The target is a protein from the fungus Mycena that contains a bacteriophage T5 Orf172 DNA-binding domain. The sequence used here may be just one domain of it.

Target sequence: MRPLTQPRWFRRKRSRRPMRAPPSPRELRRIKRRNALARISDVDDKIAAYLCAIDRGEAVYDDQPGEVYSVCRLRAEDGETLLDIKVGIAEDTSIRQADYDESCDPVEFLWLVKWKCERPKLLERLVHLTFHALGAALPTDLRTCAGCGVRHREFFAYEAVGGIDGVSRIVEFWLGVLGEPVERILLSDSNM

Starting binder, a 64-residue minibinder: MKIFYISEKFLERLISIYKNHSPSFLKKLREQIEKIRKNGGKISSSGLSRFVIKIIRPLLKKDR

The site is mostly helical. On the target, acidic Asp44, Asp45 and Asp55 lie near Ala48, Leu51 and Cys52, while Leu134, Ile170, Phe173, Trp174 and Val177 offer further nonpolar surface. The binder meets it with its first strand, the following loop, and helices 1 and 3. All structures and outcomes here are model predictions, not experimental results.

Edits always refer to the binder. Each mutant is built from and compared with the current lead, initially the starting design.

## Mutant 1

With p.Phe4Trp, p.Ser49Tyr and p.Ile56Leu, predicted affinity falls sharply. Binder Trp4 keeps the old contacts with target Ala48, Ala49 and Cys52. Tyr49 touches more of the target but gives up serine's hydrogen bond to Asp44. In helix 3, Ile56 reached target Thr130, Ile170, Phe173 and Trp174, whereas Leu56 reaches only Phe173. The lost bond and the altered branching are both plausible costs.

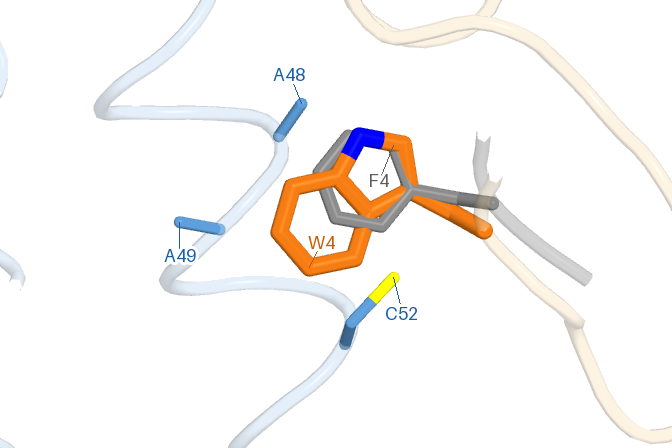
The p.Phe4Trp edit beside target Ala48, Ala49 and Cys52, with the old side chain gray, the new one orange and target residues blue. These views use one predicted model apiece and draw its polar contacts as dashes; only those that persist from model to model count as bonds in the text.

## Mutant 2

The pair p.Val52Tyr and p.Leu60Gln underperforms badly in silico, and the model cannot place the binder with confidence. Both original helix 3 residues met nonpolar target surface: Val52 at Leu51, Phe173 and Trp174, and Leu60 at Leu134 and Ile170. Tyrosine may be too bulky, or glutamine too polar.

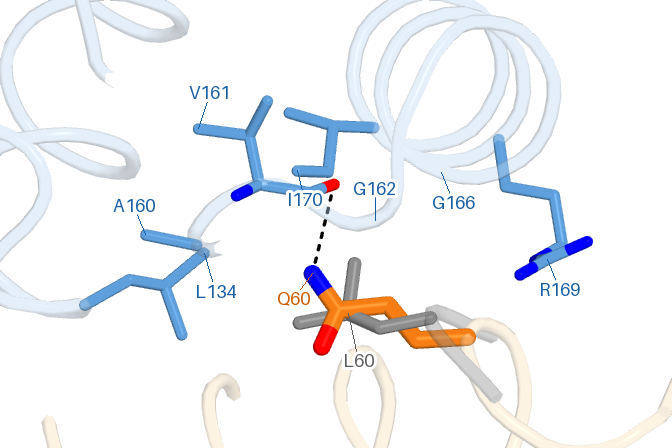
The p.Leu60Gln edit near target Leu134, Arg169 and Ile170.

## Mutant 3

Combining p.Ile17Met, p.Val52Leu and p.Arg64Gln raises predicted affinity. Binder Met17, in helix 1, retains target Phe173, Gly176 and Val177, and Leu52 keeps valine's partners. Terminal Gln64 grazes target Arg169, where arginine made no steady contact. Binder Ser45 and Ile53 also pick up target Asp44 and Leu134, respectively. Flexible methionine may fit better, or removing a positive charge near Arg169 may help, but neither is isolated. All three edits enter the current lead.

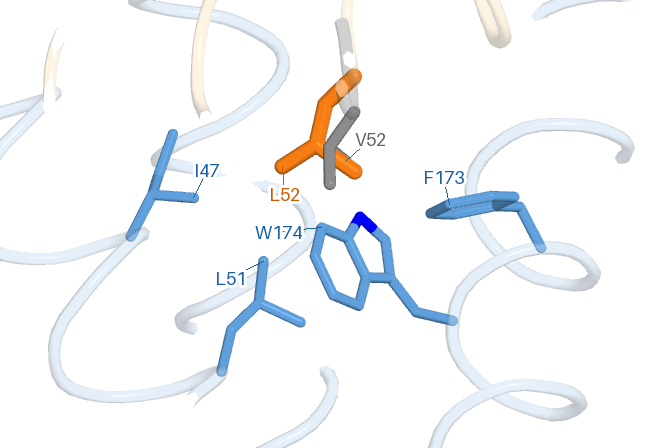
The p.Val52Leu edit among target Leu51, Phe173 and Trp174.

## Mutant 4

Introducing p.Glu12Lys and p.Met17Ala is predicted to destabilize the complex greatly. Binder position 12 has no steady target contact with either charge. Ala17 still touches target Gly176 but falls short of Phe173 and Val177, so lost nonpolar coverage is the likelier cause.

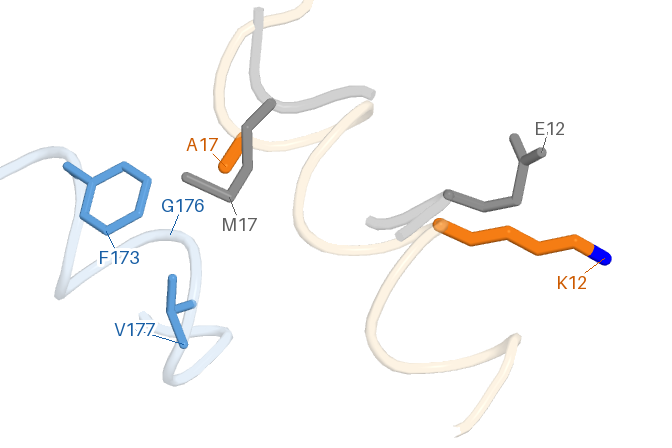
The p.Met17Ala and p.Glu12Lys edits, with target Phe173, Gly176 and Val177.

## Mutant 5

Predicted affinity drops steeply with p.Phe10Tyr, p.Arg13Glu and p.Ser46Thr, and no reliable pose emerges. In the current lead, Phe10 rests on target Leu51 and Val177, Arg13 also meets Val177, and Ser46 only brushes Asp44. A hydroxyl on nonpolar surface or the charge reversal could be disrupting the fit of helix 1.

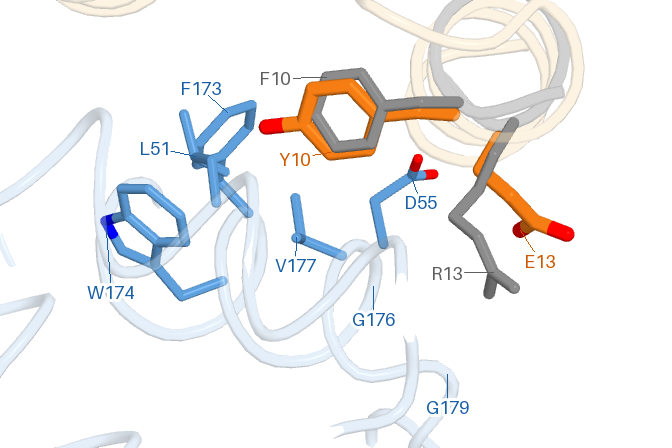
The p.Phe10Tyr and p.Arg13Glu edits near target Leu51, Asp55 and Val177.

## Mutant 6

The mutant carrying p.Leu14Lys and p.Ser49Ala underperforms by a wide margin in silico, with its placement uncertain. Binder Leu14 lay against target Phe173, an awkward setting for a charge. Binder Ser49 hydrogen-bonded to target Asp44, which alanine's side chain cannot do. Either loss could be responsible.

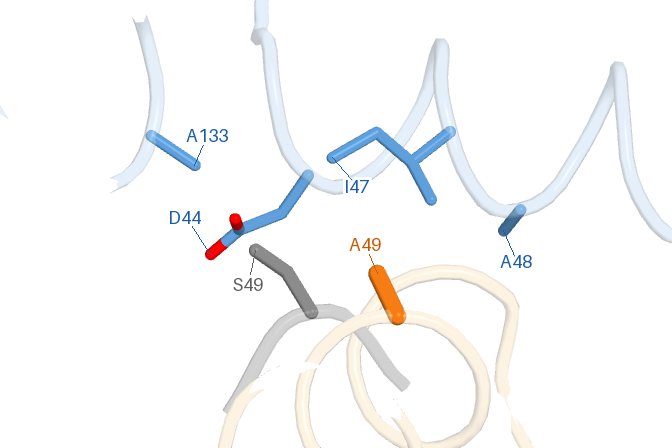
The p.Ser49Ala edit near target Asp44, Ile47 and Ala48.

## Mutant 7

After p.Arg13Lys and p.Lys42Ile, predicted affinity is essentially unchanged. Binder Lys13 keeps the contact with target Val177 and adds a hydrogen bond to its backbone, while position 42, in strand 2, stays off the interface. Binder Asp63 gains a salt bridge to target Arg169. These extra polar contacts bring no net benefit, and the current lead stays.

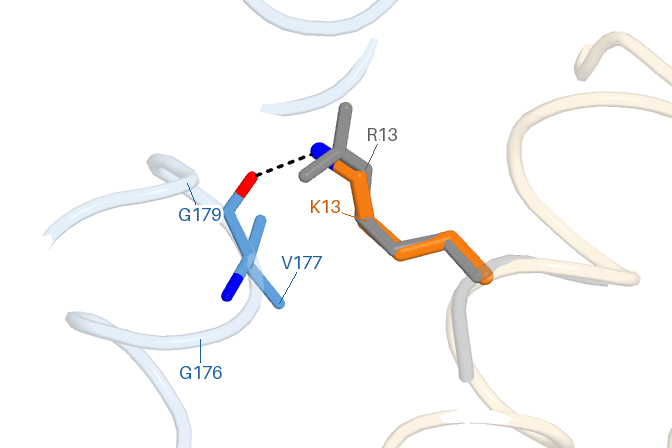
The p.Arg13Lys edit beside target Gly176, Val177 and Gly179.

## Mutant 8

Together, p.Phe4Tyr and p.Tyr18Leu underperform in silico. Binder Tyr4 keeps target Ala48 and Cys52 and adds Ala49. Leu18 still meets target Phe173, although binder Arg13 loses Val177. The contacts do not clearly explain the decline; leucine may be a poorer partner for Phe173 than an aromatic ring.

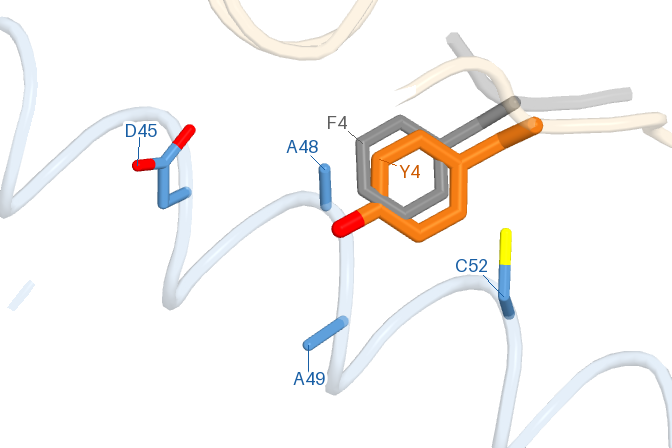
The p.Phe4Tyr edit beside target Ala48, Ala49 and Cys52.

## Mutant 9

Pairing p.Phe10Tyr with p.Tyr18Leu is predicted to destabilize the complex severely. Binder Tyr10 keeps target Val177 but trades Leu51 for Asp55, and Leu18 now scarcely reaches Phe173. Mutant 8 shares Leu18 and suffers less, while mutant 5 shares Tyr10 and also fares very poorly. This suggests, without proving it, that the hydroxyl at position 10 is costly.

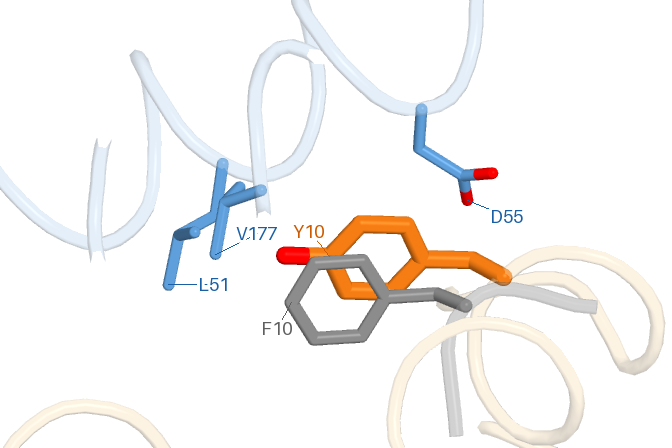
The p.Phe10Tyr edit with target Leu51, Asp55 and Val177.

## Mutant 10

With p.Leu14Met and p.Ile53Tyr comes a large fall in predicted affinity. Binder Met14 preserves the contact with target Phe173. Tyr53, however, only skims target Ala133 and Leu134, against which isoleucine sat closely. Nearby, binder Leu52 loses target Trp174 and Ile56 loses Ile170, as though the large ring were unseating helix 3.

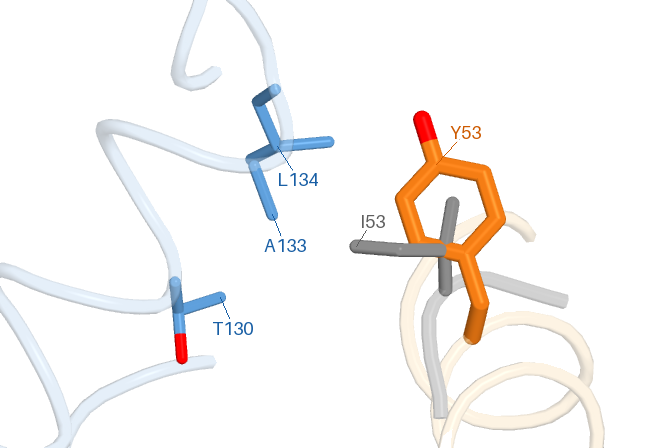
The p.Ile53Tyr edit near target Thr130, Ala133 and Leu134.

## Mutant 11

The edits p.Ile6Thr and p.Arg13Trp underperform heavily in silico, leaving no dependable binding mode. Binder Ile6, in the loop after strand 1, lightly touched target Cys52 and Asp55, and Arg13 lay against Val177. Rigid tryptophan may not fit where flexible arginine and lysine do, though threonine could also disturb the loop.

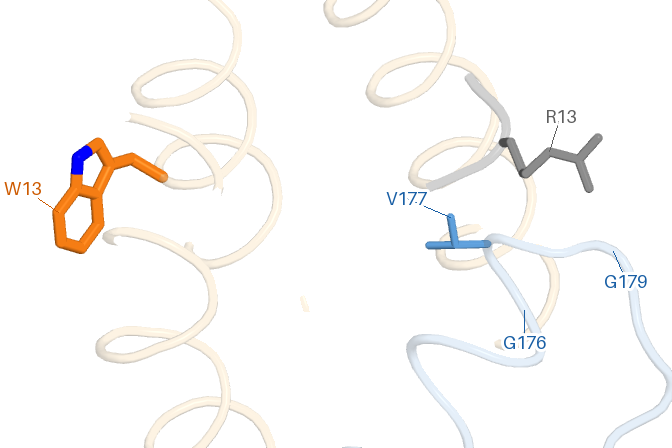
The p.Arg13Trp variant laid onto the earlier design's pose, near target Gly176, Val177 and Gly179.

## Mutant 12

For p.Lys2Gln with p.Ile56Val, predicted affinity falls a long way. Binder position 2 loses a marginal contact with target Asp45, along with its positive charge. Val56, one carbon smaller than isoleucine, retains target Ile170 and Phe173 but misses Thr130. Taken with mutant 1, this suggests that both length and branching matter at position 56.

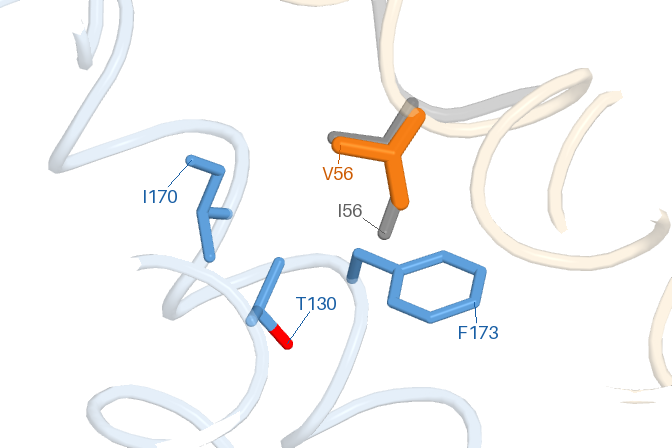
The p.Ile56Val edit among target Thr130, Ile170 and Phe173.

## Mutant 13

The combination of p.Phe4Gln, p.Ile6Phe and p.Leu14Val is predicted to destabilize the complex strongly, and the pose is unresolved. Glutamine removes the ring that covered target Ala48 and Cys52. Phenylalanine adds bulk near target Cys52 and Asp55, while valine shortens the side chain facing Phe173 and favors helices less than leucine. Their effects cannot be separated.

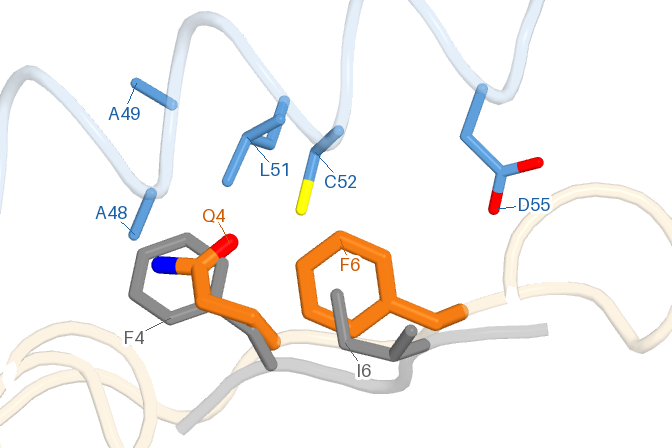
The p.Phe4Gln and p.Ile6Phe edits near target Ala48, Cys52 and Asp55.

## Mutant 14

With p.Gln32Asp and p.Leu52Val, the design outperforms the current lead in silico. Binder position 32, in helix 2, makes no steady target contact before or after. The restored Val52 keeps target Phe173 and Trp174 but releases Leu51. Binder Phe4, Phe10 and Ile55 gain target Ala49, Asp55 and Phe173, respectively, while Arg13 loses Val177. The smaller valine may let its neighbors settle, although Asp32 could act indirectly. Both edits carry forward into the current lead.

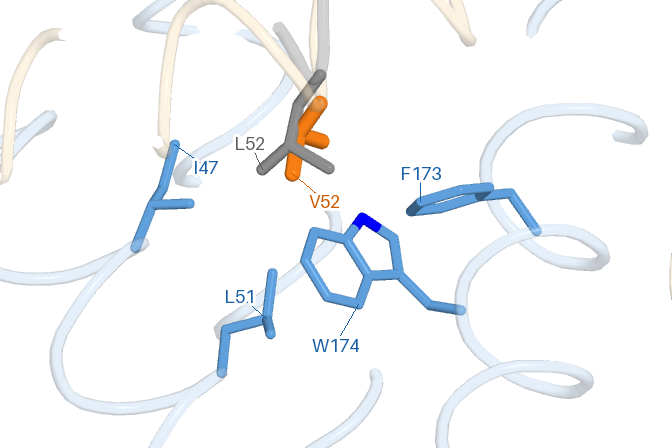
The p.Leu52Val edit among target Leu51, Phe173 and Trp174.

## Mutant 15

Predicted affinity holds roughly steady with p.Ile3Tyr, p.Ile55Val and p.Lys62Ala. Binder position 3 remains off the interface, Val55 keeps isoleucine's contact with target Phe173, and Ala62 grazes target Arg169 as lysine did. These positions appear tolerant, but the current lead is retained.

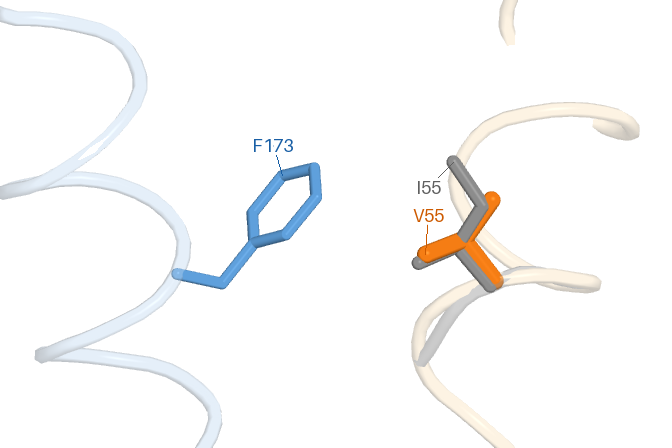
The p.Ile55Val edit beside target Phe173.

## Mutant 16

Making p.Ser7Leu, p.Ser45Ala and p.Arg57Lys lowers predicted affinity substantially. Binder Ser7 hydrogen-bonded to target Asp55 through both backbone and side chain, whereas Leu7 makes no steady contact. Ala45 loses the hydrogen bond to target Asp45, while Lys57 keeps target Leu134. Binder Phe4 also loses its packing, and a new salt bridge from Arg50 to target Asp44 does not compensate. The serines probably anchor this side of the interface.

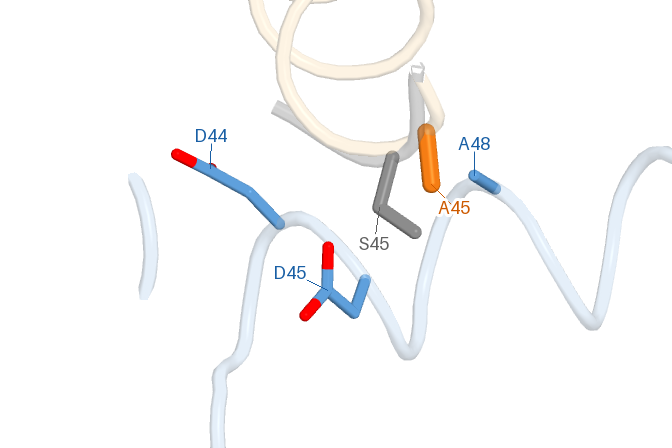
The p.Ser45Ala edit near target Asp44, Asp45 and Ala48.

## Mutant 17

The set p.Tyr18His, p.Ile53Arg and p.Ile55Phe markedly underperforms in silico, and the pose shifts. Binder His18 and Phe55 both lose steady contact with the target, where their predecessors met Phe173. Arg53 leaves target Ala133 and Leu134 for a salt bridge with Asp44. The new charge pair apparently cannot replace the lost nonpolar packing.

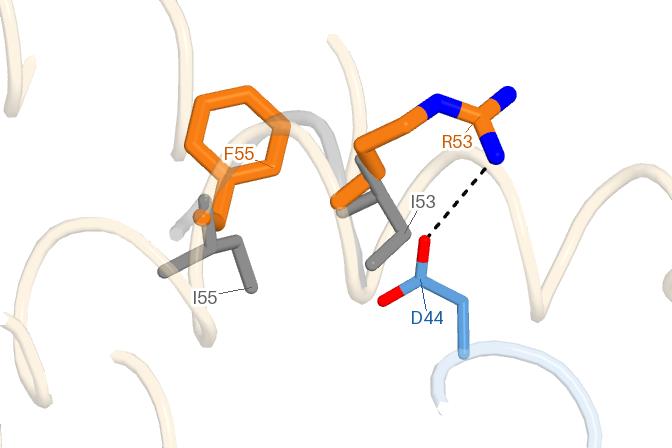
The p.Ile53Arg and p.Ile55Phe edits near target Asp44, with the old binder laid onto the new pose.

## The best design

Mutant 14 is the overall best, far outperforming the start in silico, with a confidently modelled interface.

Final sequence: MKIFYISEKFLERLISMYKNHSPSFLKKLREDIEKIRKNGGKISSSGLSRFVIKIIRPLLKKDQ

Its net edits are p.Ile17Met, p.Gln32Asp and p.Arg64Gln. Only Met17 contacts the target steadily, but none was tested alone, so the credit remains uncertain.

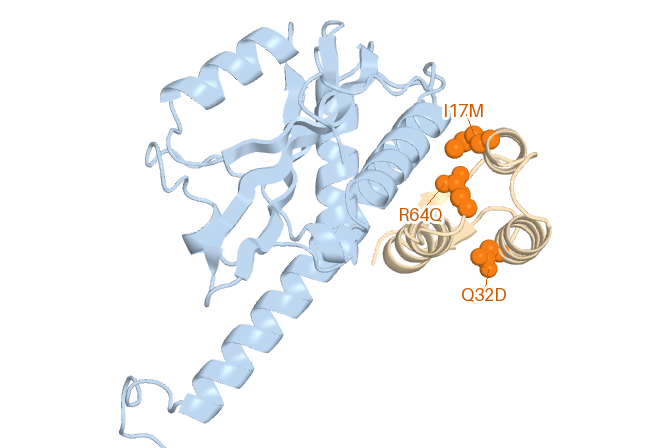
The final complex, with the target pale blue, the binder pale orange and side chains that differ from the start as orange spheres.

## What the target wants

The predictions favor closely fitted nonpolar side chains around target Phe173. From helix 1, these are Met17 and aromatic Tyr18, with Leu14 worth retaining. From helix 3, they are compact Val52, isoleucine or valine at 55, and Ile56, which also reaches target Ile170. Binder Ile53 and Leu60 cover target Leu134. Toward the other side, Phe10 spans target Leu51 and Val177, Leu48 meets target Ala48 and Leu51, and Phe4 covers target Ala48, Ala49 and Cys52.

At the acidic edge, the predictions favor small hydrogen-bond donors: binder Ser7, Ser45 and Ser49 pair with target Asp55, Asp45 and Asp44, respectively. The backbone at binder positions 59 and 61 hydrogen-bonds to target Arg169.

Since the edits came in groups, the cautions are inferences. The predictions disfavor replacing those serines, shortening positions 17 or 56, putting tyrosine at 10, 52 or 53, and bringing charged or polar groups onto the nonpolar surface. They do not reward extra salt bridges gained at the expense of packing.